# Nanobody design against a DUF6998 domain-containing protein

The target is a DUF6998 domain-containing protein from Alphaproteobacteria.

Target sequence: MSDDNAFRVRQILAEVRRLAVEYKALTGKPLGVTGEVAEHLAAEILGLDLADARSPGFDAIRTRDGRRERIQIKGRVIPRRNGASQRVGTIKRDAECDAVVLVLMDPDTFDALEIWEADMDAVRQRLAQPGSKARARGSLGVSEFRALAERIYP

Starting nanobody, numbered sequentially like the target: QVQLVESGGGLVQAGGSLRLSCAASGYTFKILSMGWFRQAPGKEREGVAAMFWYSGRTLYADSVKGRFTISRDKGKNTVYLQMDSLKPEDTATYYCAAKVIRSDGTVSIHWGQGTQVTVSS

The two are predicted to dock like this:
């Protein structure tokens, strides 16, 4: 992506974030851009290369110590009310990726507040634990994800 | 069952150095993070340094930042703590801890037995 295009995409996403807040205020439902915003926030903050939209199973590439890592990115808005449970969106456990990144965003601004990363093998092992239909479907609670992950931002 | 064995403690003069090591062994498991805690007599256990296992990212208590360095050998499931410029205030029992995930998906924290570090003035 050229530098001019990258700058324009950041401008576009800033507008989208403002419009998404307004849309939710008017309709009571999210606009459905949380995933796209989360991917761009993670890429900008962590220095990731976003994958082609057609890439199966991962959203970004990170080059570290000469190794290319495939990253699945999930985004959630943090609820303001204490005690409300949140779930990470469905994780593609069979995808060829190395890690899962969770971007937790401010409900009013969509700014990244926390970014967490978990090794994909650990995620697969947690999802395989019996006793939860949600885990069988590829879903973890945010607290569940944090327990096996590290906070890498701020 | 996961077992953690610390080594490298001892008596050292202020300004000196020690290197602690901690090896994890046992049933099939994957390390999520490893770290070092310390406890002086009459005080609560406090975190000293931690390492996230696959990324290599580190965290340090403010009191040791710049003096202590955590490192690892992934092939040996071993974490190290290089302690430089030691002060009498660093005197404590140092404990290794590991957060692991087992093959059945259970996440648990395991502790070593501790190794004594004494820094004399």

All structures and effects here are computed rather than measured, and come from comparing predicted interfaces.

## CDR3 and the target's helices

The starting nanobody is the initial reference, and the first variant carries G105S. Gly105 in CDR3 makes a backbone hydrogen bond to the target's Arg126. The mutation is predicted to be deleterious. The variant cannot be placed reliably on the target, so its contacts are unknown, but the loop may need glycine's small size or backbone freedom here.

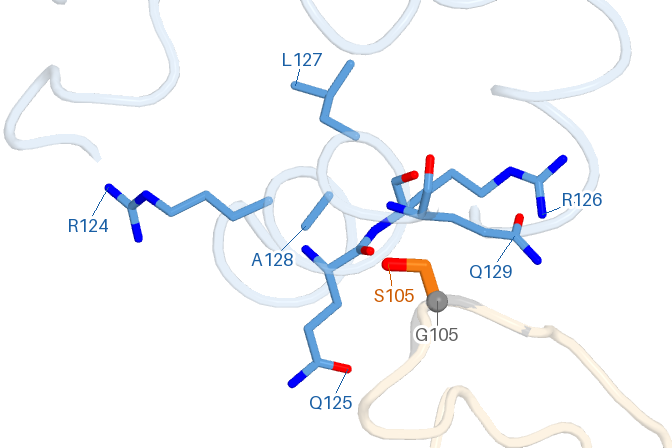
G105S is overlaid on the reference pose near target Gln125, Arg126 and Gln129, with the old side chain gray, the new one orange and the target blue. Dashes in these pictures mark polar contacts in a single prediction; only those that persist from model to model count as bonds in the text.

G105E puts an acid at the same position, whose backbone binds target Arg126. This variant ranks worse too, and has no dependable pose. Glutamate could in principle pair with the arginine, but its failure alongside serine suggests that any side chain is awkward here.

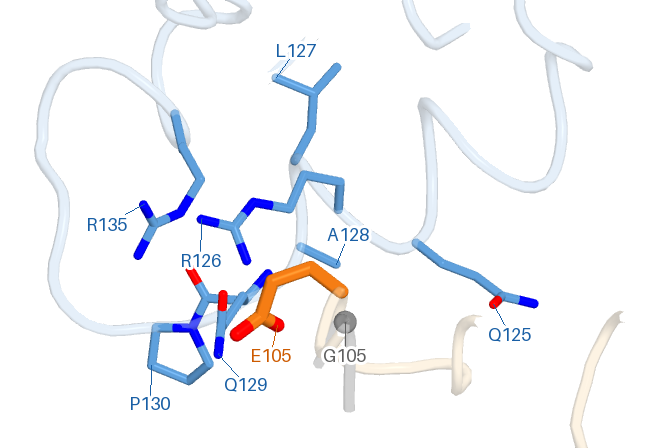
G105E is overlaid on the reference pose beside target Arg126, Gln129 and Arg135.

K99S shortens Lys99 of CDR3, which hydrogen-bonds to the backbone of the target's Ala147. Predicted affinity is lower, and the docking becomes uncertain. Serine probably cannot reach the backbone carbonyl that accepts lysine's amino group.

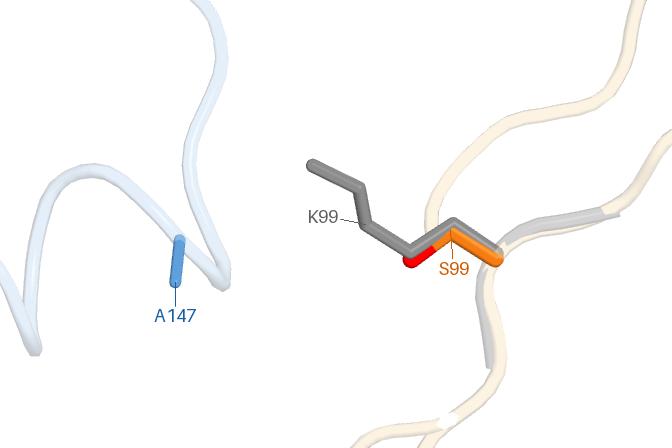
K99S is overlaid on the reference pose next to target Ala147.

## CDR2 and the target's strands

Y54E, S55D and G105K are introduced together. Binder Tyr54 lies against target Asp119, Ser55 hydrogen-bonds to target Glu150, and Gly105 holds target Arg126 through its backbone. Computed binding goes down, with no clear pose. New acids facing an acidic surface could be repelled, but the glycine is also gone, so the cause cannot be assigned.

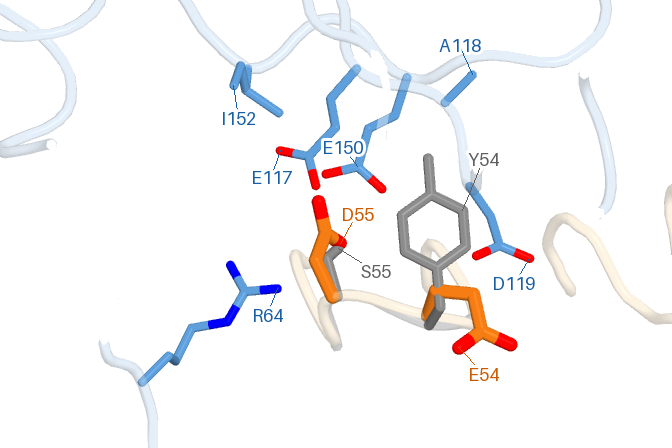
Y54E and S55D are overlaid on the reference pose near target Glu117, Asp119 and Glu150.

Another variant combines K30I, S55R and D104N. Lys30 in CDR1 grazes target Asp119, Asp121, Ala122 and Gln125, Ser55 bonds to target Glu150, and Asp104 brushes target Gln129. The modelled interaction gets weaker, and no trustworthy complex emerges. Arginine may be too bulky or too near the target's Arg62 and Arg64, though either companion mutation could be responsible.

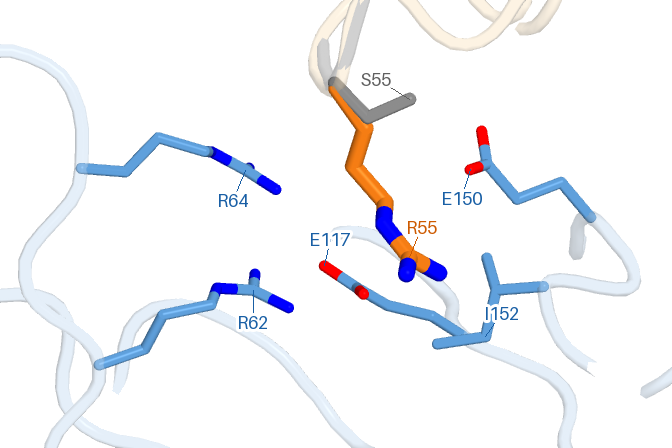
S55R is overlaid on the reference pose among target Arg62, Arg64, Glu117 and Glu150.

R57D reverses the charge of binder Arg57, which hydrogen-bonds to the backbone of target Arg151 and rests on Ile152. It ranks worse, leaving the binding mode unresolved. Aspartate cannot donate that hydrogen bond, and in this pose it would probably bring negative charge close to target Glu150.

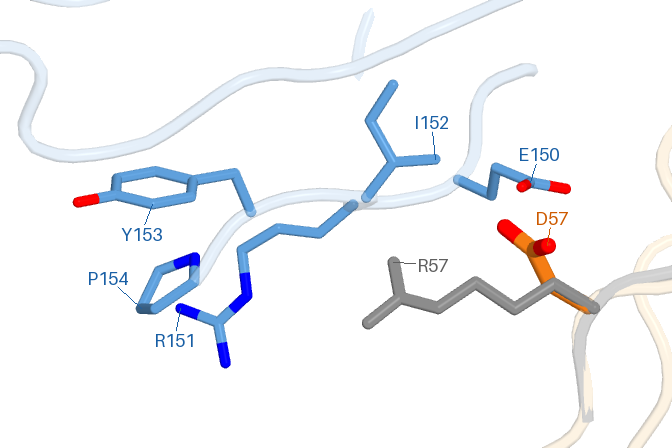
R57D is overlaid on the reference pose beside target Glu150, Arg151 and Ile152.

S55N exchanges the binder hydroxyl that bonds to target Glu150 for an amide. Predicted affinity is much higher, and this variant becomes the reference. Asn55 hydrogen-bonds to target Glu69 and, through its backbone, to Arg64. Binder Ser33 takes over at Glu150, and Phe52 gains packing on target Ile152. In CDR3, Ile101 loses contact with target Ala122 and Arg126, and Gly105 loses its hydrogen bond. The longer amide seems to favor a different seating of CDR2 on the strands, which outweighs those losses.

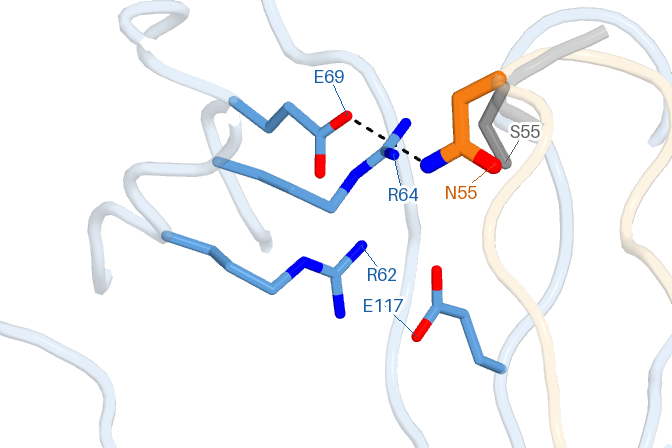
S55N is shown with the earlier binder overlaid on the variant's pose, near target Arg62, Arg64, Glu69 and Glu117.

T28N, N55S and R102F come next. Binder Thr28 has no stable partner, Asn55 binds target Arg64 and Glu69, and the backbone of Arg102 bonds to target Gln125. The set is predicted to be deleterious. Asn28 stays free, Phe102 only skims Gln125, and Ser55 returns to target Glu150 while Ser33 lets go of it. Binder Lys30 and Arg57 gain salt bridges to target Asp121 and Glu150, respectively, but Phe52 leaves target Glu117. Partly undoing the CDR2 arrangement is a plausible cause, although N55S is not isolated.

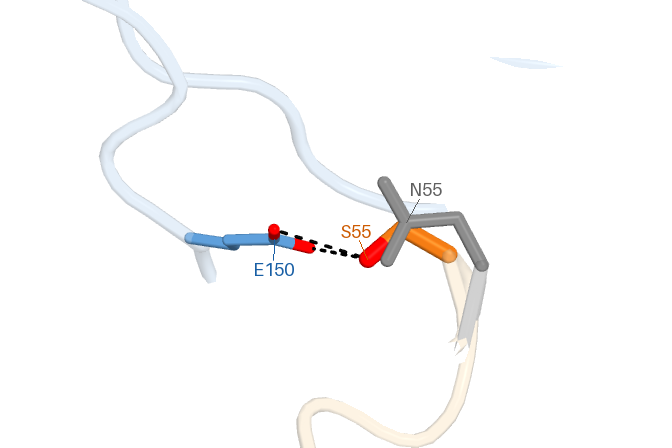
N55S is shown with the earlier binder overlaid on the variant's pose, beside target Glu150.

## CDR1, CDR2 and the acidic patch

K30R, S33G and Y54D alter the residues facing the target's acids. Lys30 forms a salt bridge with target Asp119, and Ser33 touches and hydrogen-bonds to Glu150. Tyr54 covers target Ala99 and Asp119 and bonds to Glu117. Computed binding goes down sharply, with no credible pose. Losing the serine hydroxyl and swapping an aromatic ring for an acid could both contribute.

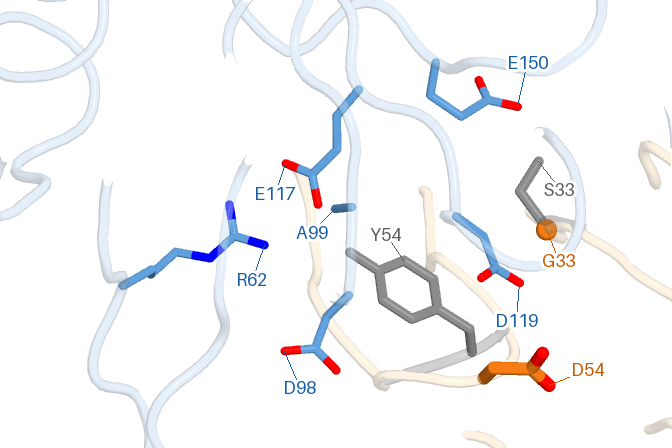
Y54D and S33G are overlaid on the reference pose near target Glu117, Asp119 and Glu150.

In the variant with S33A, L59W and G105K, the replaced serine binds target Glu150, the leucine packs against Ile152, and the glycine lightly contacts Gln125, Arg126 and Gln129. It ranks far worse and cannot be docked with confidence. Alanine removes a hydrogen-bond donor, while tryptophan and lysine add bulk that may not fit; their effects cannot be separated.

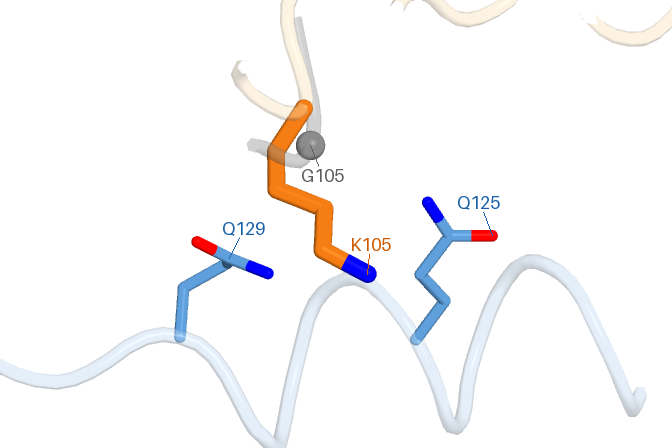
G105K is overlaid on the reference pose near target Gln125 and Gln129.

F52R, N55S and I101L are applied as a set. Binder Phe52 lies across target Glu117, Glu150 and Ile152, Asn55 binds Arg64 and Glu69, and Ile101 leans on Gln125. The combination is predicted to be neutral, so the reference stays. The pose shifts: Arg52 forms salt bridges with target Glu117, Asp119 and Glu150, though it approaches the like-charged Arg62. Ser55 bonds to target Asp119, and Leu101 spreads over Gln125, Arg126, Gln129 and Leu148. Binder Ser33 and Tyr54 lose their hydrogen bonds to Glu150 and Glu117, so one network apparently replaces another of similar value.

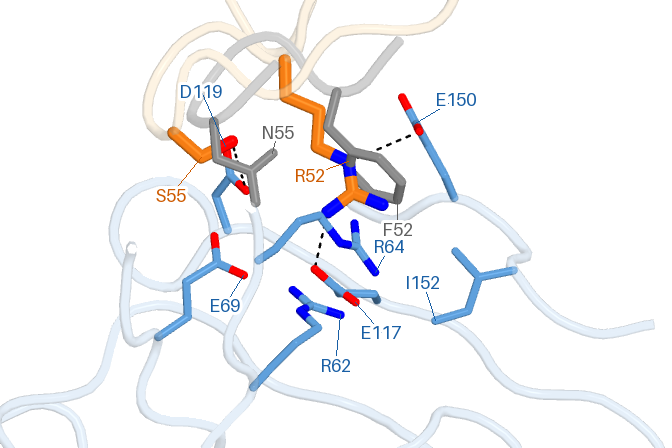
F52R and N55S are shown among target Arg62, Glu117, Asp119 and Glu150.

## The CDR3 loop

R102S, T106P and V107A all fall in CDR3. The backbone of Arg102 bonds to target Gln125, Thr106 has no lasting contact, and Val107 sits on target Leu148. The modelled interaction gets stronger, and all three mutations pass into the reference. The Ser102 backbone binds both Gln125 and Gln129, Pro106 grazes target Arg126 and Gln129, and Ala107 meets Ala147 as well as Leu148.

Binder Ile101 also regains target Arg126. Lys99 trades its backbone partner Ala147 for Arg146, and packs against Glu150 instead of forming a salt bridge with it. Smaller side chains and a stiffening proline may let the loop settle against the helices, but no single mutation can take the credit.

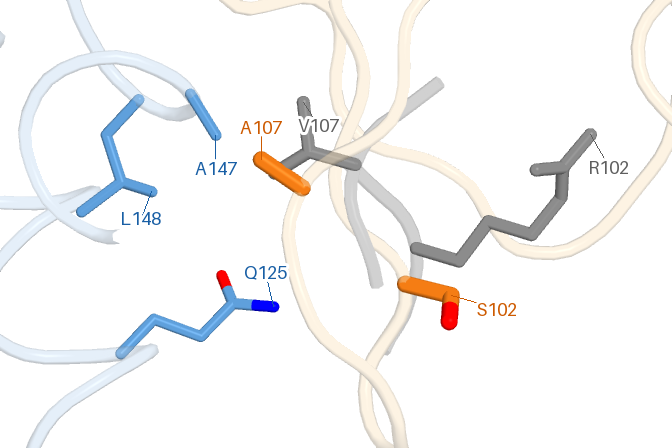
V107A and R102S are shown with target Gln125, Ala147 and Leu148.

## CDR2 around the target's Arg62 and Glu117

R57T replaces binder Arg57, which now forms a salt bridge with target Glu117 while pressing against the like-charged Arg62 and Arg64. Predicted affinity is essentially unchanged, and the mutation is not kept. Thr57 touches and hydrogen-bonds to Arg64, while binder Tyr54 and Asn55 lose their bonds to Arg62 and Arg64, respectively. Relief from repulsion may roughly cancel the lost interactions.

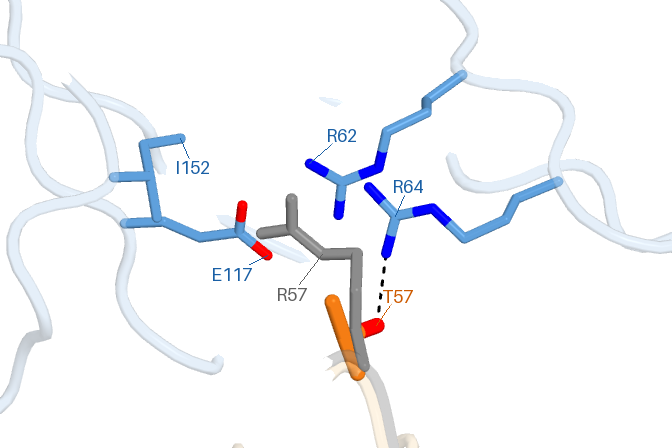
R57T is shown with target Arg62, Arg64, Glu117 and Ile152.

F52N removes the binder's aromatic ring from target Glu117, Glu150 and Ile152. It is predicted to be strongly deleterious, and no reliable pose remains. Asparagine probably offers neither phenylalanine's broad packing surface nor the reach and charge that arginine supplied in the shifted pose.

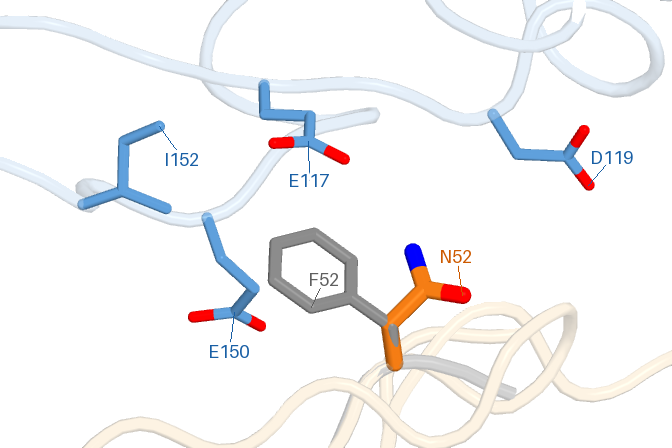
F52N is overlaid on the reference pose near target Glu117, Glu150 and Ile152.

R57G deletes the side chain that pairs with target Glu117 and crowds Arg62 and Arg64. Computed binding goes up, making this variant the reference. Gly57 has only slight contact with Arg64, and Tyr54 and Asn55 lose the same bonds as with threonine. The contacts do not explain the gain. Threonine also removes the charge, so extra room or backbone freedom may be what sets glycine apart.

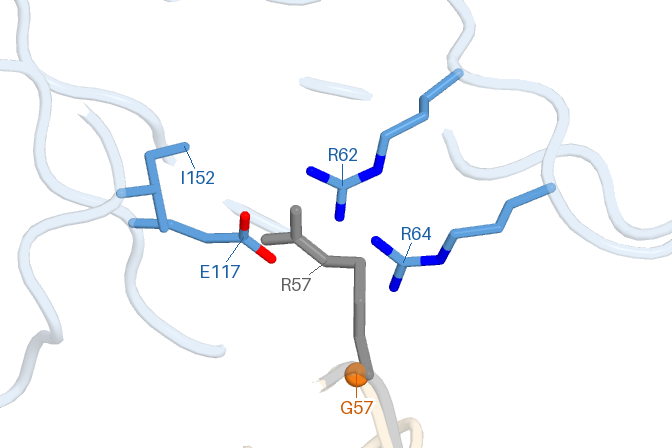
R57G is shown with target Arg62, Arg64, Glu117 and Ile152.

## The target's surface around Leu148

K99R keeps the positive charge of binder Lys99, which bonds to the backbone of target Arg146 and Ala149 and lies along Glu150. The variant ranks much worse, with no settled binding mode. Taken with the serine result, this suggests that the site needs lysine's reach and compact tip, and that a broad guanidinium group fits poorly.

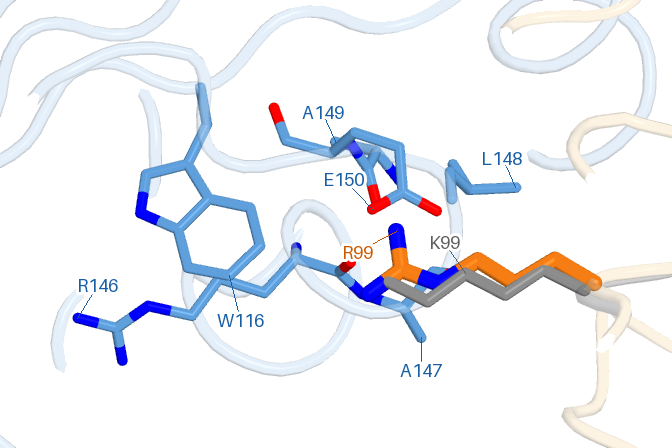
K99R is overlaid on the reference pose near target Arg146, Ala149 and Glu150.

L32T changes the CDR1 leucine that packs against target Leu148. Predicted affinity is far lower, and the nanobody's placement becomes uncertain. Shorter, more polar threonine likely fails to maintain this hydrophobic contact.

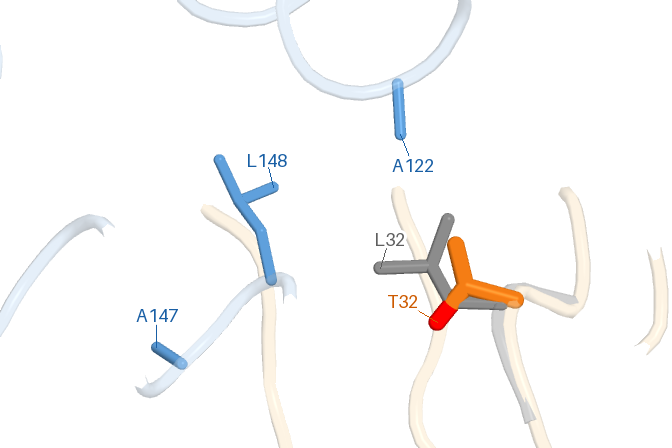
L32T is overlaid on the reference pose beside target Ala122, Ala147 and Leu148.

## The interface as a whole

The best design carries S55N, R57G, R102S, T106P and V107A. It ranks far better than the starting nanobody, and its interface is predicted with confidence.

Final sequence: QVQLVESGGGLVQAGGSLRLSCAASGYTFKILSMGWFRQAPGKEREGVAAMFWYNGGTLYADSVKGRFTISRDKGKNTVYLQMDSLKPEDTATYYCAAKVISSDGPASIHWGQGTQVTVSS

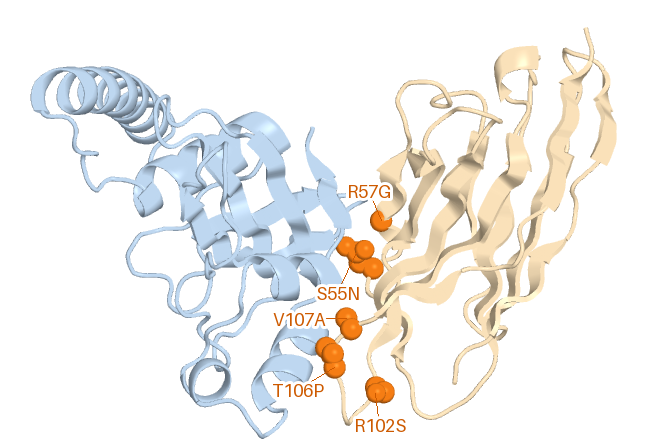
The final complex has the target in pale blue, the binder in pale orange and the side chains that differ from the start as orange spheres.

On the target's strands, the predictions favor hydrogen-bond donors and broad packing surfaces. Binder Asn55 binds target Glu69, and Phe52 covers Glu117, Glu150 and Ile152; both are supported by single mutations. Binder Lys30 pairs with target Asp119, Ser33 bonds to Glu150, Tyr54 bonds to Glu117, and Leu59 lies on Glu150 and Ile152, although these positions are varied only in combinations. Beside target Arg62 and Arg64, glycine is the preferred residue at binder position 57.

On the helical side, the predictions favor leucine at binder position 32 against target Leu148, and lysine at 99 to reach the backbone of Arg146 and Ala149. A hydrophobic residue at 101 rests on target Gln125 and Arg126. Ser102, Pro106 and Ala107 are favored as a set, in a loop where the backbones of Ser102 and Gly105 bind target Gln129 and Ala107 packs against Ala147 and Leu148.

The predictions argue against adding a side chain at binder position 105, placing small polar residues at 32 or 52, and replacing Lys99, even with arginine. Every variant that adds an acid to CDR2 also ranks worse, although only R57D, in the starting pose, tests this alone.